Researcher: A lysine on one helix of the target, a bacterial four helix bundle protein, sits between a glutamate and an arginine of our antibody Fv.

The target sequence: MKFEDLEVWKTSVELSILVYKQTKTLTDYGFKDQITRSALSIPSNIAEGFDRESNKETLYFLSVAKASCAELRTQIIIGEKVPFLNNEFSEYAKNETLKITTMLKALIRSRRSFN

The starting Fv: VH: EVQLVESGGGLVQPGGSLRLSCAASGFNLRKYDINWVRQAPGKGLEWVGEIFGIIRIPTTHYAESVKGRFTISRDDSKNSLYLQMNSLKTEDTAVYYCARDGLWFSRRGLRSSGFDPWGQGTTVTVSS VL: DIVMTQTPLSLSVTPGQPASISCKSSQSLLFFNFGNRYNWVLQKPGQSPQRLIYEISKRASGVPDRFSGSGSGTDFTLKISRVEAEDVGVYYCMQSFGPTTFGQGTKLEIK

Modelled complex:
Amino acid sequence: MKFEDLEVWKTSVELSILVYKQTKTLTDYGFKDQITRSALSIPSNIAEGFDRESNKETLYFLSVAKASCAELRTQIIIGEKVPFLNNEFSEYAKNETLKITTMLKALIRSRRSFN
Amino acid sequence: EVQLVESGGGLVQPGGSLRLSCAASGFNLRKYDINWVRQAPGKGLEWVGEIFGIIRIPTTHYAESVKGRFTISRDDSKNSLYLQMNSLKTEDTAVYYCARDGLWFSRRGLRSSGFDPWGQGTTVTVSS
Amino acid sequence: DIVMTQTPLSLSVTPGQPASISCKSSQSLLFFNFGNRYNWVLQKPGQSPQRLIYEISKRASGVPDRFSGSGSGTDFTLKISRVEAEDVGVYYCMQSFGPTTFGQGTKLEIK
């Protein structure tokens, strides 16, 4: 199974693209740089975990992806309230981070039962 | 063979409205970030706004000088986009260009291969 | 908005001689996850603008290797090693790290 076939990877890629496009003209460059880094880290770590030879390494990278998703969710909440981010995007993105976290938890649980 | 062609320019009074068109050929317009740029007589280039290609949340951005007055939209069936200009002012007098942005993702994030192609431009004159 | 300041605003060059155009941004263009979104655009007399250099230093298709771009941070430069008659026009730097902005333009003429 290729990582490109994973629903969690596809969802995190789409969210990353949206974060980049929604923040493209934002002039708070510190926030812009941090939130785009967090978003991109999710699909990058999923992909890297699935390229690893050992299940232990795979689980490590999936846990990093999940932590990055929590970081992104926090930045979306902050960005809405400052404000840096509009409400429609923020609601969509909060829901997507929750879906991604749920899928990552399920995937990690499934991989822990491998033996 | 990749082209953008603007049309719809003309003479309009202050406070009036005008809709510009930008027709694409040789590529699928909905896949790219397209920008409007204008050039007042004898002046430099000024960015007006952009519309992104296919995206779950429709995304446009505008220069502060036109925000609230100009709207960019796209008609995928005609491979065209539009600049609706309302509440026009004399300082909106310019040649209006559309230009394609070659956006792509890299390890360093969202990158651009610059604006290519540019259209030939369409002239808007706002005067009484 | 990031202000792009070009110098000089006008150049008059003998054919075969080098030319250099400076562009300075009002703030540093480093450390963004938006890549090298710095370009040079050429507008020849009576024509629409055309891409010249993208990503600071990459030449667009069909652009001769006598054109080179460089820079980082706030300081960016376009160089023409040997100016030819076909190089006349107005050169603009531009950035798209935030809302897109252009320099004022540098008019290149032949003596």

Modeller: That is Lys24. Every structure and outcome here is predicted, with no binding measured. Binder residues carry HC or LC, for heavy or light chain, numbered sequentially along each; unprefixed residues are the target's. Each design modifies the template, the best so far.

Researcher: HC Ile55 rests against Leu18 and Lys21. Would HC Ile55 to Arg bind more weakly or more strongly?

Modeller: More weakly, the prediction says, and no reliable pose emerges. A charged side chain probably suits Leu18 poorly.

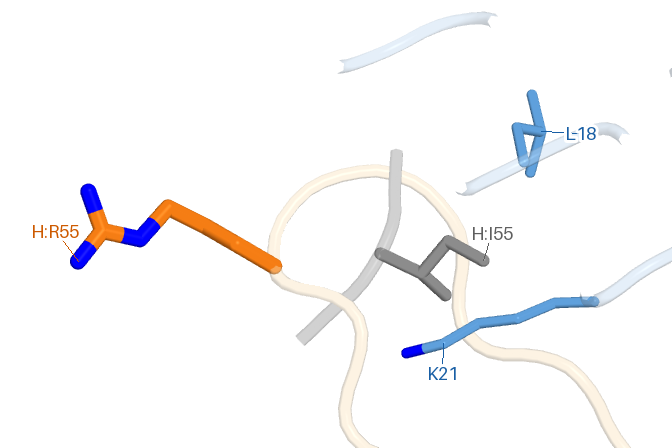
HC Ile55 to Arg overlaid on the template's pose, old side chain gray, new orange, and target Leu18 and Lys21 blue. Only one of the repeated predictions is pictured each time, with dashes for its possible hydrogen bonds; the text goes by what most predictions agree on, which may be fewer bonds.

Researcher: HC Lys56 replaces the Arg against Tyr92, LC Ser96 to Tyr alters a residue grazing Lys24, and LC Phe97 to Tyr one whose backbone hydrogen-bonds Lys32. Would that hold more firmly?

Modeller: Yes, as modelled, and it becomes the template. Those contacts persist, while HC Leu103 reaches Lys21 and the LC Gly98 backbone bonds Lys24. No single change can take the credit.

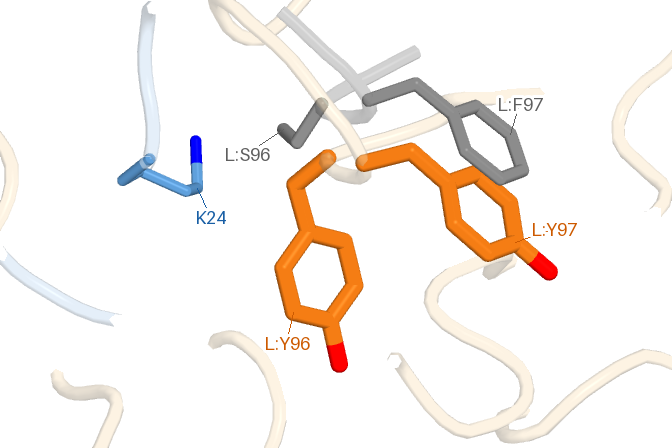
LC Phe97 to Tyr and LC Ser96 to Tyr, with Lys24.

Researcher: HC Phe52 covers Lys21 and Lys24; LC Asn33 touches Tyr20, Asp33, Thr36 and Arg37. How does HC Phe52 to Leu with LC Asn33 to Gly stack up?

Modeller: Behind the template in predicted binding. The leucine keeps only Lys21, the glycine only a backbone bond to Asp33. Either loss could matter.

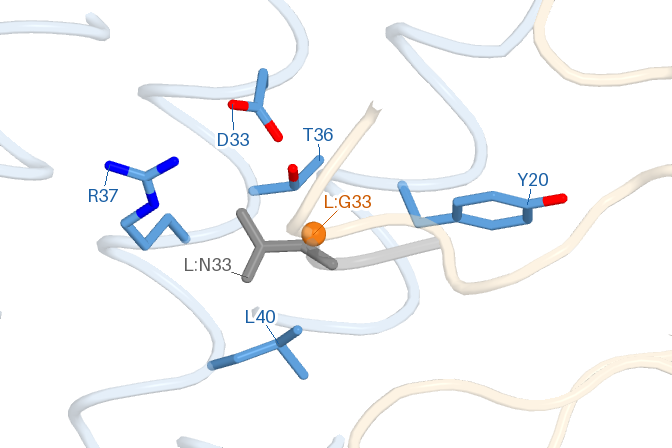
LC Asn33 to Gly, with Tyr20, Asp33, Thr36 and Arg37.

Researcher: LC Phe31 touches Tyr29, LC Tyr96 grazes Lys24, and LC Pro99 meets Thr25 and Thr27. Weaker or stronger with Gln, Leu and Ala there, respectively?

Modeller: Stronger, by prediction, and all three carry forward. LC Gln31 grazes Asp33, the LC Leu96 backbone bonds Tyr20, and LC Ala99 keeps Thr25. HC Ile57 gains Phe89, so the benefit may be spread across the interface.

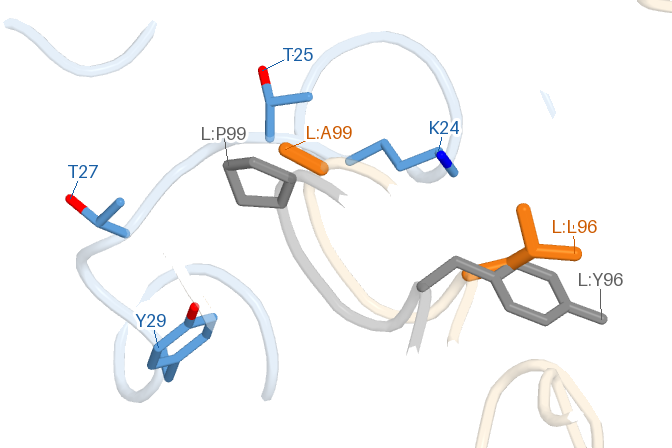
LC Pro99 to Ala and LC Tyr96 to Leu, with Lys24, Thr25, Thr27 and Tyr29.

Researcher: HC Ile55 now touches just Leu18. Would HC Ile55 to Lys grip more firmly?

Modeller: No, less firmly in the model. The lysine finds no stable partner, again suggesting that this greasy spot disfavors positive charge.

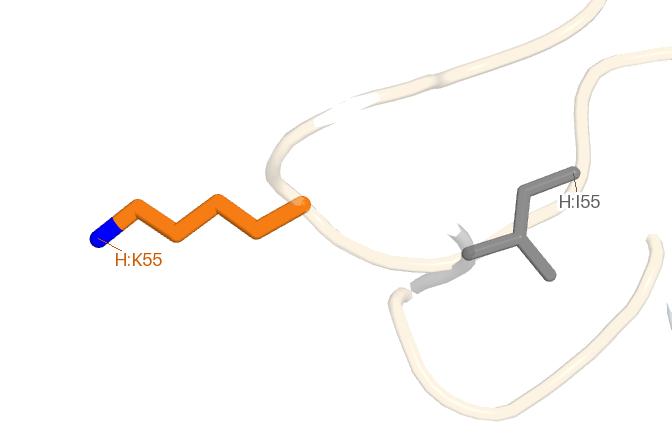
HC Ile55 to Lys, with the template overlaid on the new pose.

Researcher: How do HC Ile55 to Val, LC Phe34 to Arg and LC Gly98 to Leu compare? The isoleucine touches Leu18; the phenylalanine Ser16, Tyr20, Thr36 and Leu40; the glycine backbone Lys24.

Modeller: Together they fall behind in computed binding. The valine keeps Leu18 and the leucine adds Thr25 and Tyr29, but the arginine trades broad packing for a hydrogen bond to Tyr20, a plausible cost.

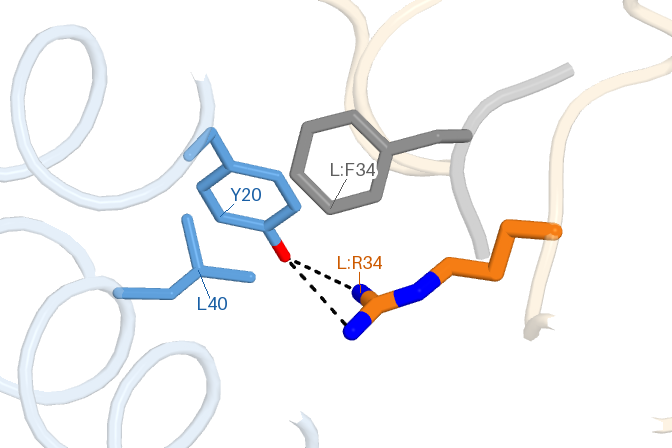
LC Phe34 to Arg, with Tyr20 and Leu40, the template overlaid on the new pose.

Researcher: HC Leu103 meets Tyr20, LC Asn33 meets Arg37 and Leu40, and LC Gly98 bonds Lys24. Weaker or stronger with Ala, Leu and Asp, respectively?

Modeller: Far weaker, by prediction. With no trustworthy pose, contacts cannot explain why.

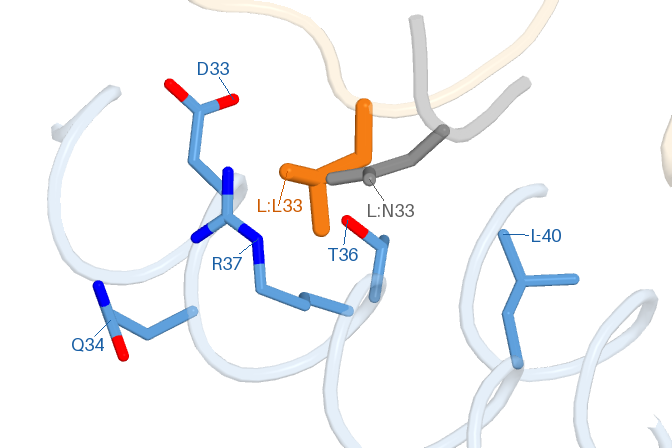
LC Asn33 to Leu on the template's pose, with Asp33, Arg37 and Leu40.

Researcher: Would HC Leu103 to Phe alone, at that Tyr20 contact, hold more firmly?

Modeller: Yes, as computed, and it joins the template. The ring lies against Lys21, while HC Phe105 gains Ser16 and Tyr20. The larger side chain may seat this loop better along the helix.

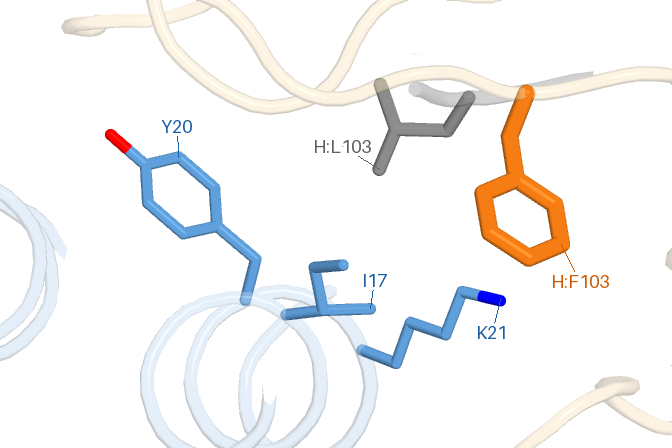
HC Leu103 to Phe, with Ile17, Tyr20 and Lys21.

Researcher: HC Lys56 touches Tyr92, LC Asn33 Tyr20 and Arg37, and LC Gly98 Lys24. How does a design with Tyr, Gly and His, respectively, stack up?

Modeller: Far behind in predicted binding. Its placement is too uncertain to single out a cause.

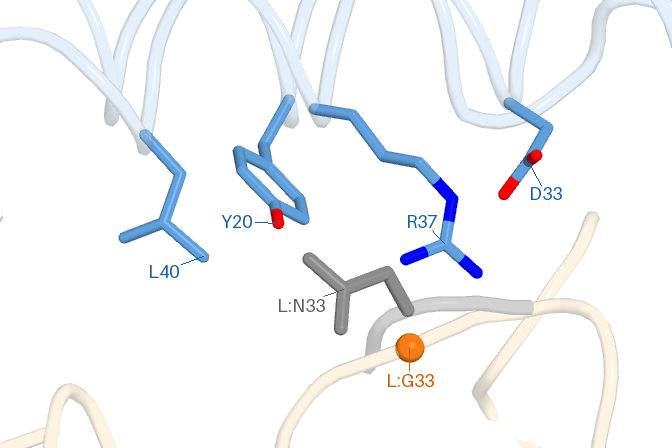
LC Asn33 to Gly on the template's pose, with Tyr20, Asp33 and Arg37.

Researcher: Take HC Lys56 to Tyr and LC Gly98 to His again, now with HC Phe52 to Leu, where the ring spans Lys21 and Lys24. Weaker or stronger?

Modeller: Far weaker, as modelled. The leucine loses Lys24, though the tyrosine adds Leu18 and the histidine adds Thr25, Leu26, Tyr29 and Lys32. More contact need not mean a better design.

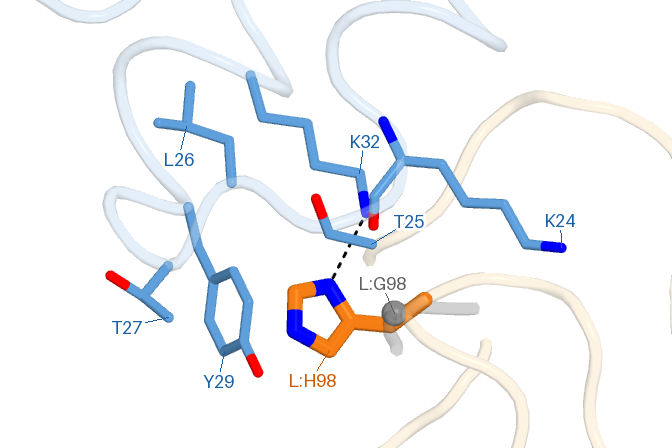
LC Gly98 to His, with Lys24, Thr25, Tyr29 and Lys32.

Researcher: Would HC Lys56 to Tyr alone, beside Tyr92, hold more firmly?

Modeller: No, far less firmly, the model predicts. It still touches Tyr92, but HC Ile57 loses Leu18 and Phe89. The ring may displace its neighbor, and this change could account for both preceding results.

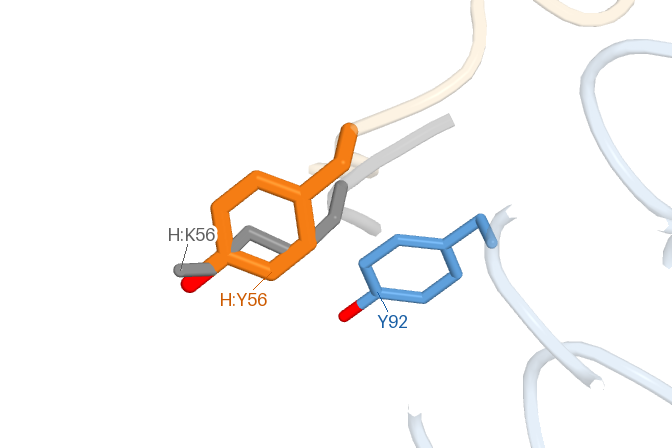
HC Lys56 to Tyr, with Tyr92.

Researcher: HC Pro58 skims Gln22 and Glu88, and HC Gly109 skims Tyr20 and Leu40. Where does HC Pro58 to Tyr with HC Gly109 to Arg stand?

Modeller: Far behind, by prediction. The tyrosine only brushes Gln22, and the arginine makes no lasting contact. Rigid proline and flexible glycine may be shaping their loops.

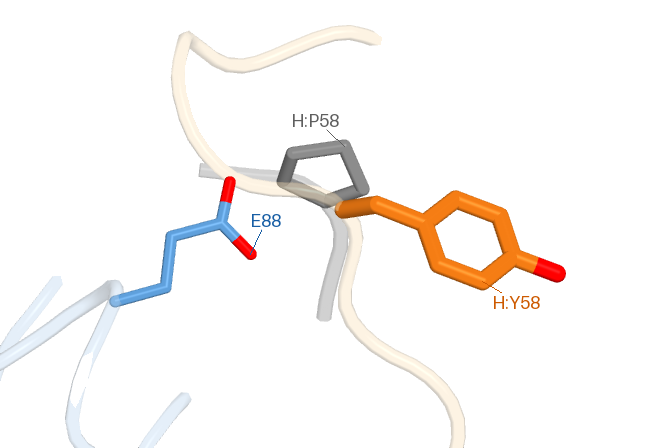
HC Pro58 to Tyr, with Glu88.

Researcher: HC Phe105 covers Ser16, Ile17, Tyr20 and Leu40; LC Asn33 bonds Tyr20 and touches Arg37. Is HC Phe105 to Tyr with LC Asn33 to Gly weaker or stronger?

Modeller: Probably neither; predicted binding is roughly equal, so the template stays. The tyrosine lies on Trp9, Val13 and Leu40, and the glycine grazes Leu40. New HC Phe103 packing on Ile17 and Tyr20 may offset the losses.

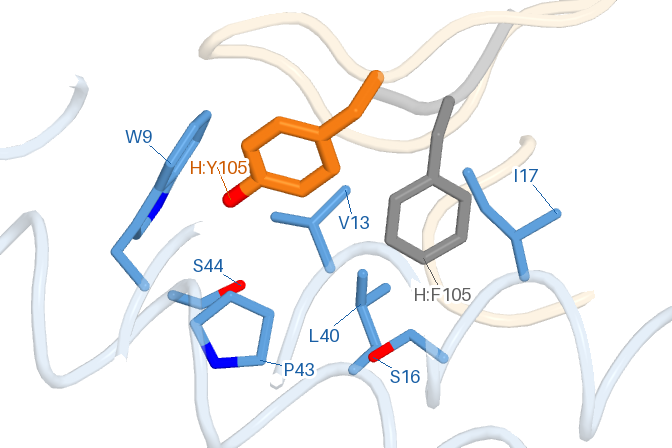
HC Phe105 to Tyr, with Trp9, Val13, Ile17 and Leu40.

Researcher: LC Gly98 offers only its backbone bond to Lys24. Would LC Gly98 to His alone grip more firmly?

Modeller: No, about as firmly in the model, so it is not kept. It retains Lys24, touches Thr25, Leu26 and Tyr29, and bonds Lys32. Those contacts don't explain the tie.

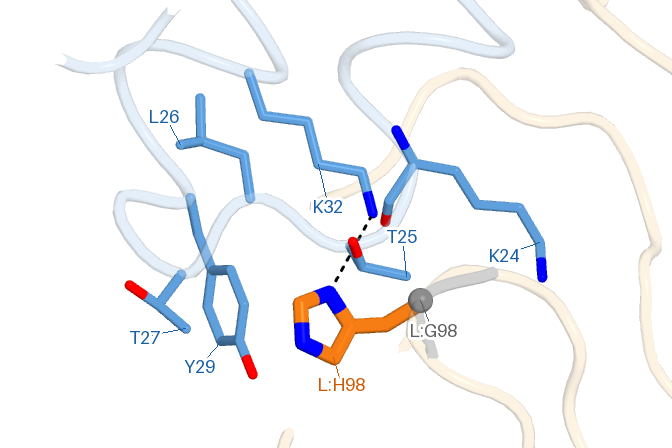
LC Gly98 to His, with Lys24, Leu26, Tyr29 and Lys32.

Researcher: LC Phe32 leans on Tyr29 and Lys32. How does LC Phe32 to Ser with LC Gly98 to His compare?

Modeller: Ahead in predicted binding, and both carry forward. The serine hydrogen-bonds Arg37, while the histidine keeps Lys24 and engages Tyr29 and Lys32. Since histidine alone ties, the serine seems to matter, either by itself or by making room for it.

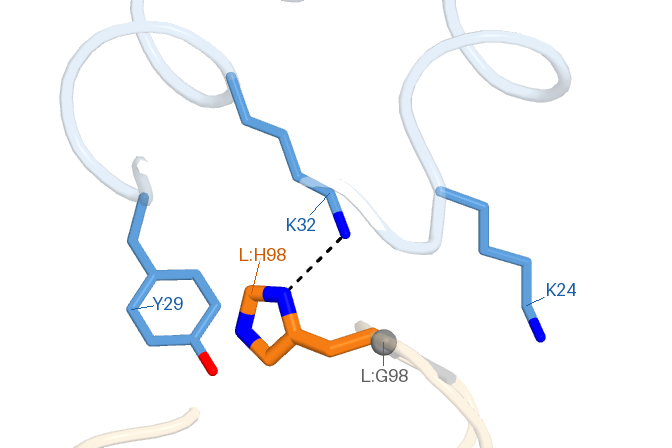
LC Gly98 to His, with Lys24, Tyr29 and Lys32.

Researcher: LC Phe34 now spans Tyr20, Lys32 and Thr36. Is LC Phe34 to Val weaker or stronger?

Modeller: Weaker, as computed. Valine keeps only Tyr20, probably being too short to bridge the patch.

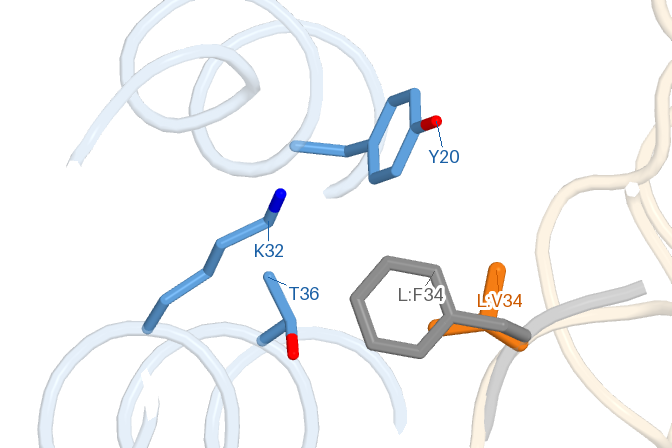
LC Phe34 to Val, with Tyr20, Lys32 and Thr36.

Researcher: HC Asp33 forms a salt bridge with Lys21, and HC Leu110 touches Ile17, Tyr20 and Lys21. Would HC Asp33 to Tyr and HC Leu110 to Val, plus LC Phe34 to Leu at that Tyr20 patch, hold more firmly?

Modeller: No, far less firmly by prediction, with no dependable pose. Losing the charge pair or the nonpolar bulk could each contribute.

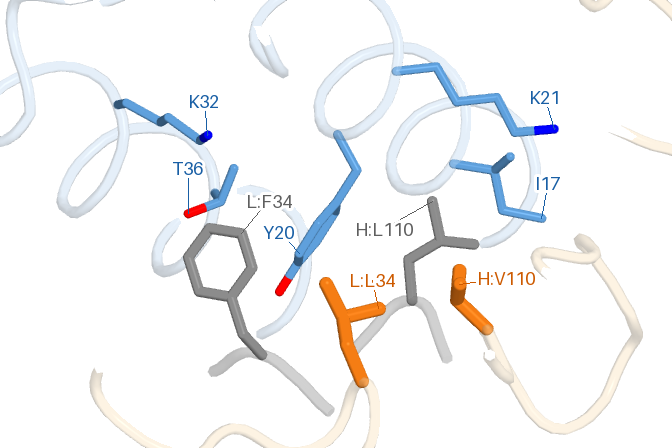
LC Phe34 to Leu and HC Leu110 to Val on the template's pose, with Ile17, Tyr20, Lys21 and Thr36.

Researcher: Which design is best overall?

Modeller: The one carrying HC Lys56 and HC Phe103, with LC Gln31, LC Ser32, LC Leu96, LC Tyr97, LC His98 and LC Ala99. It is predicted to bind far better than the start, with a confidently modelled interface.

Its sequence: VH: EVQLVESGGGLVQPGGSLRLSCAASGFNLRKYDINWVRQAPGKGLEWVGEIFGIIKIPTTHYAESVKGRFTISRDDSKNSLYLQMNSLKTEDTAVYYCARDGFWFSRRGLRSSGFDPWGQGTTVTVSS VL: DIVMTQTPLSLSVTPGQPASISCKSSQSLLQSNFGNRYNWVLQKPGQSPQRLIYEISKRASGVPDRFSGSGSGTDFTLKISRVEAEDVGVYYCMQLYHATTFGQGTKLEIK

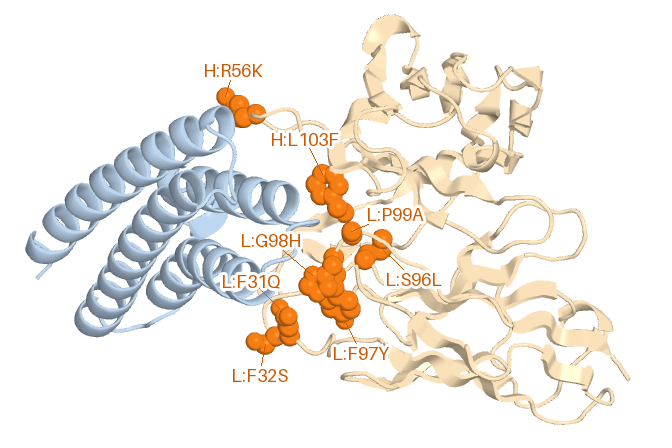
The final complex, target pale blue and binder pale orange, with side chains that differ from the start as orange spheres.

Researcher: What does this target want from a binder?

Modeller: The predictions favor meeting Lys21 and Lys24 with acids, HC Asp33 and HC Glu50, and with rings, HC Phe52 and HC Phe103. They favor nonpolar HC Ile55 and HC Ile57 around Leu18, and bulky HC Phe105, HC Leu110 and LC Phe34 around Tyr20. Small, polar LC Ser32 suits Arg37 when paired with LC His98 at Tyr29 and Lys32. They disfavor positive charge at HC 55, tyrosine at HC 56, shrinking LC Phe34, and replacing HC Pro58 and HC Gly109 together with large side chains.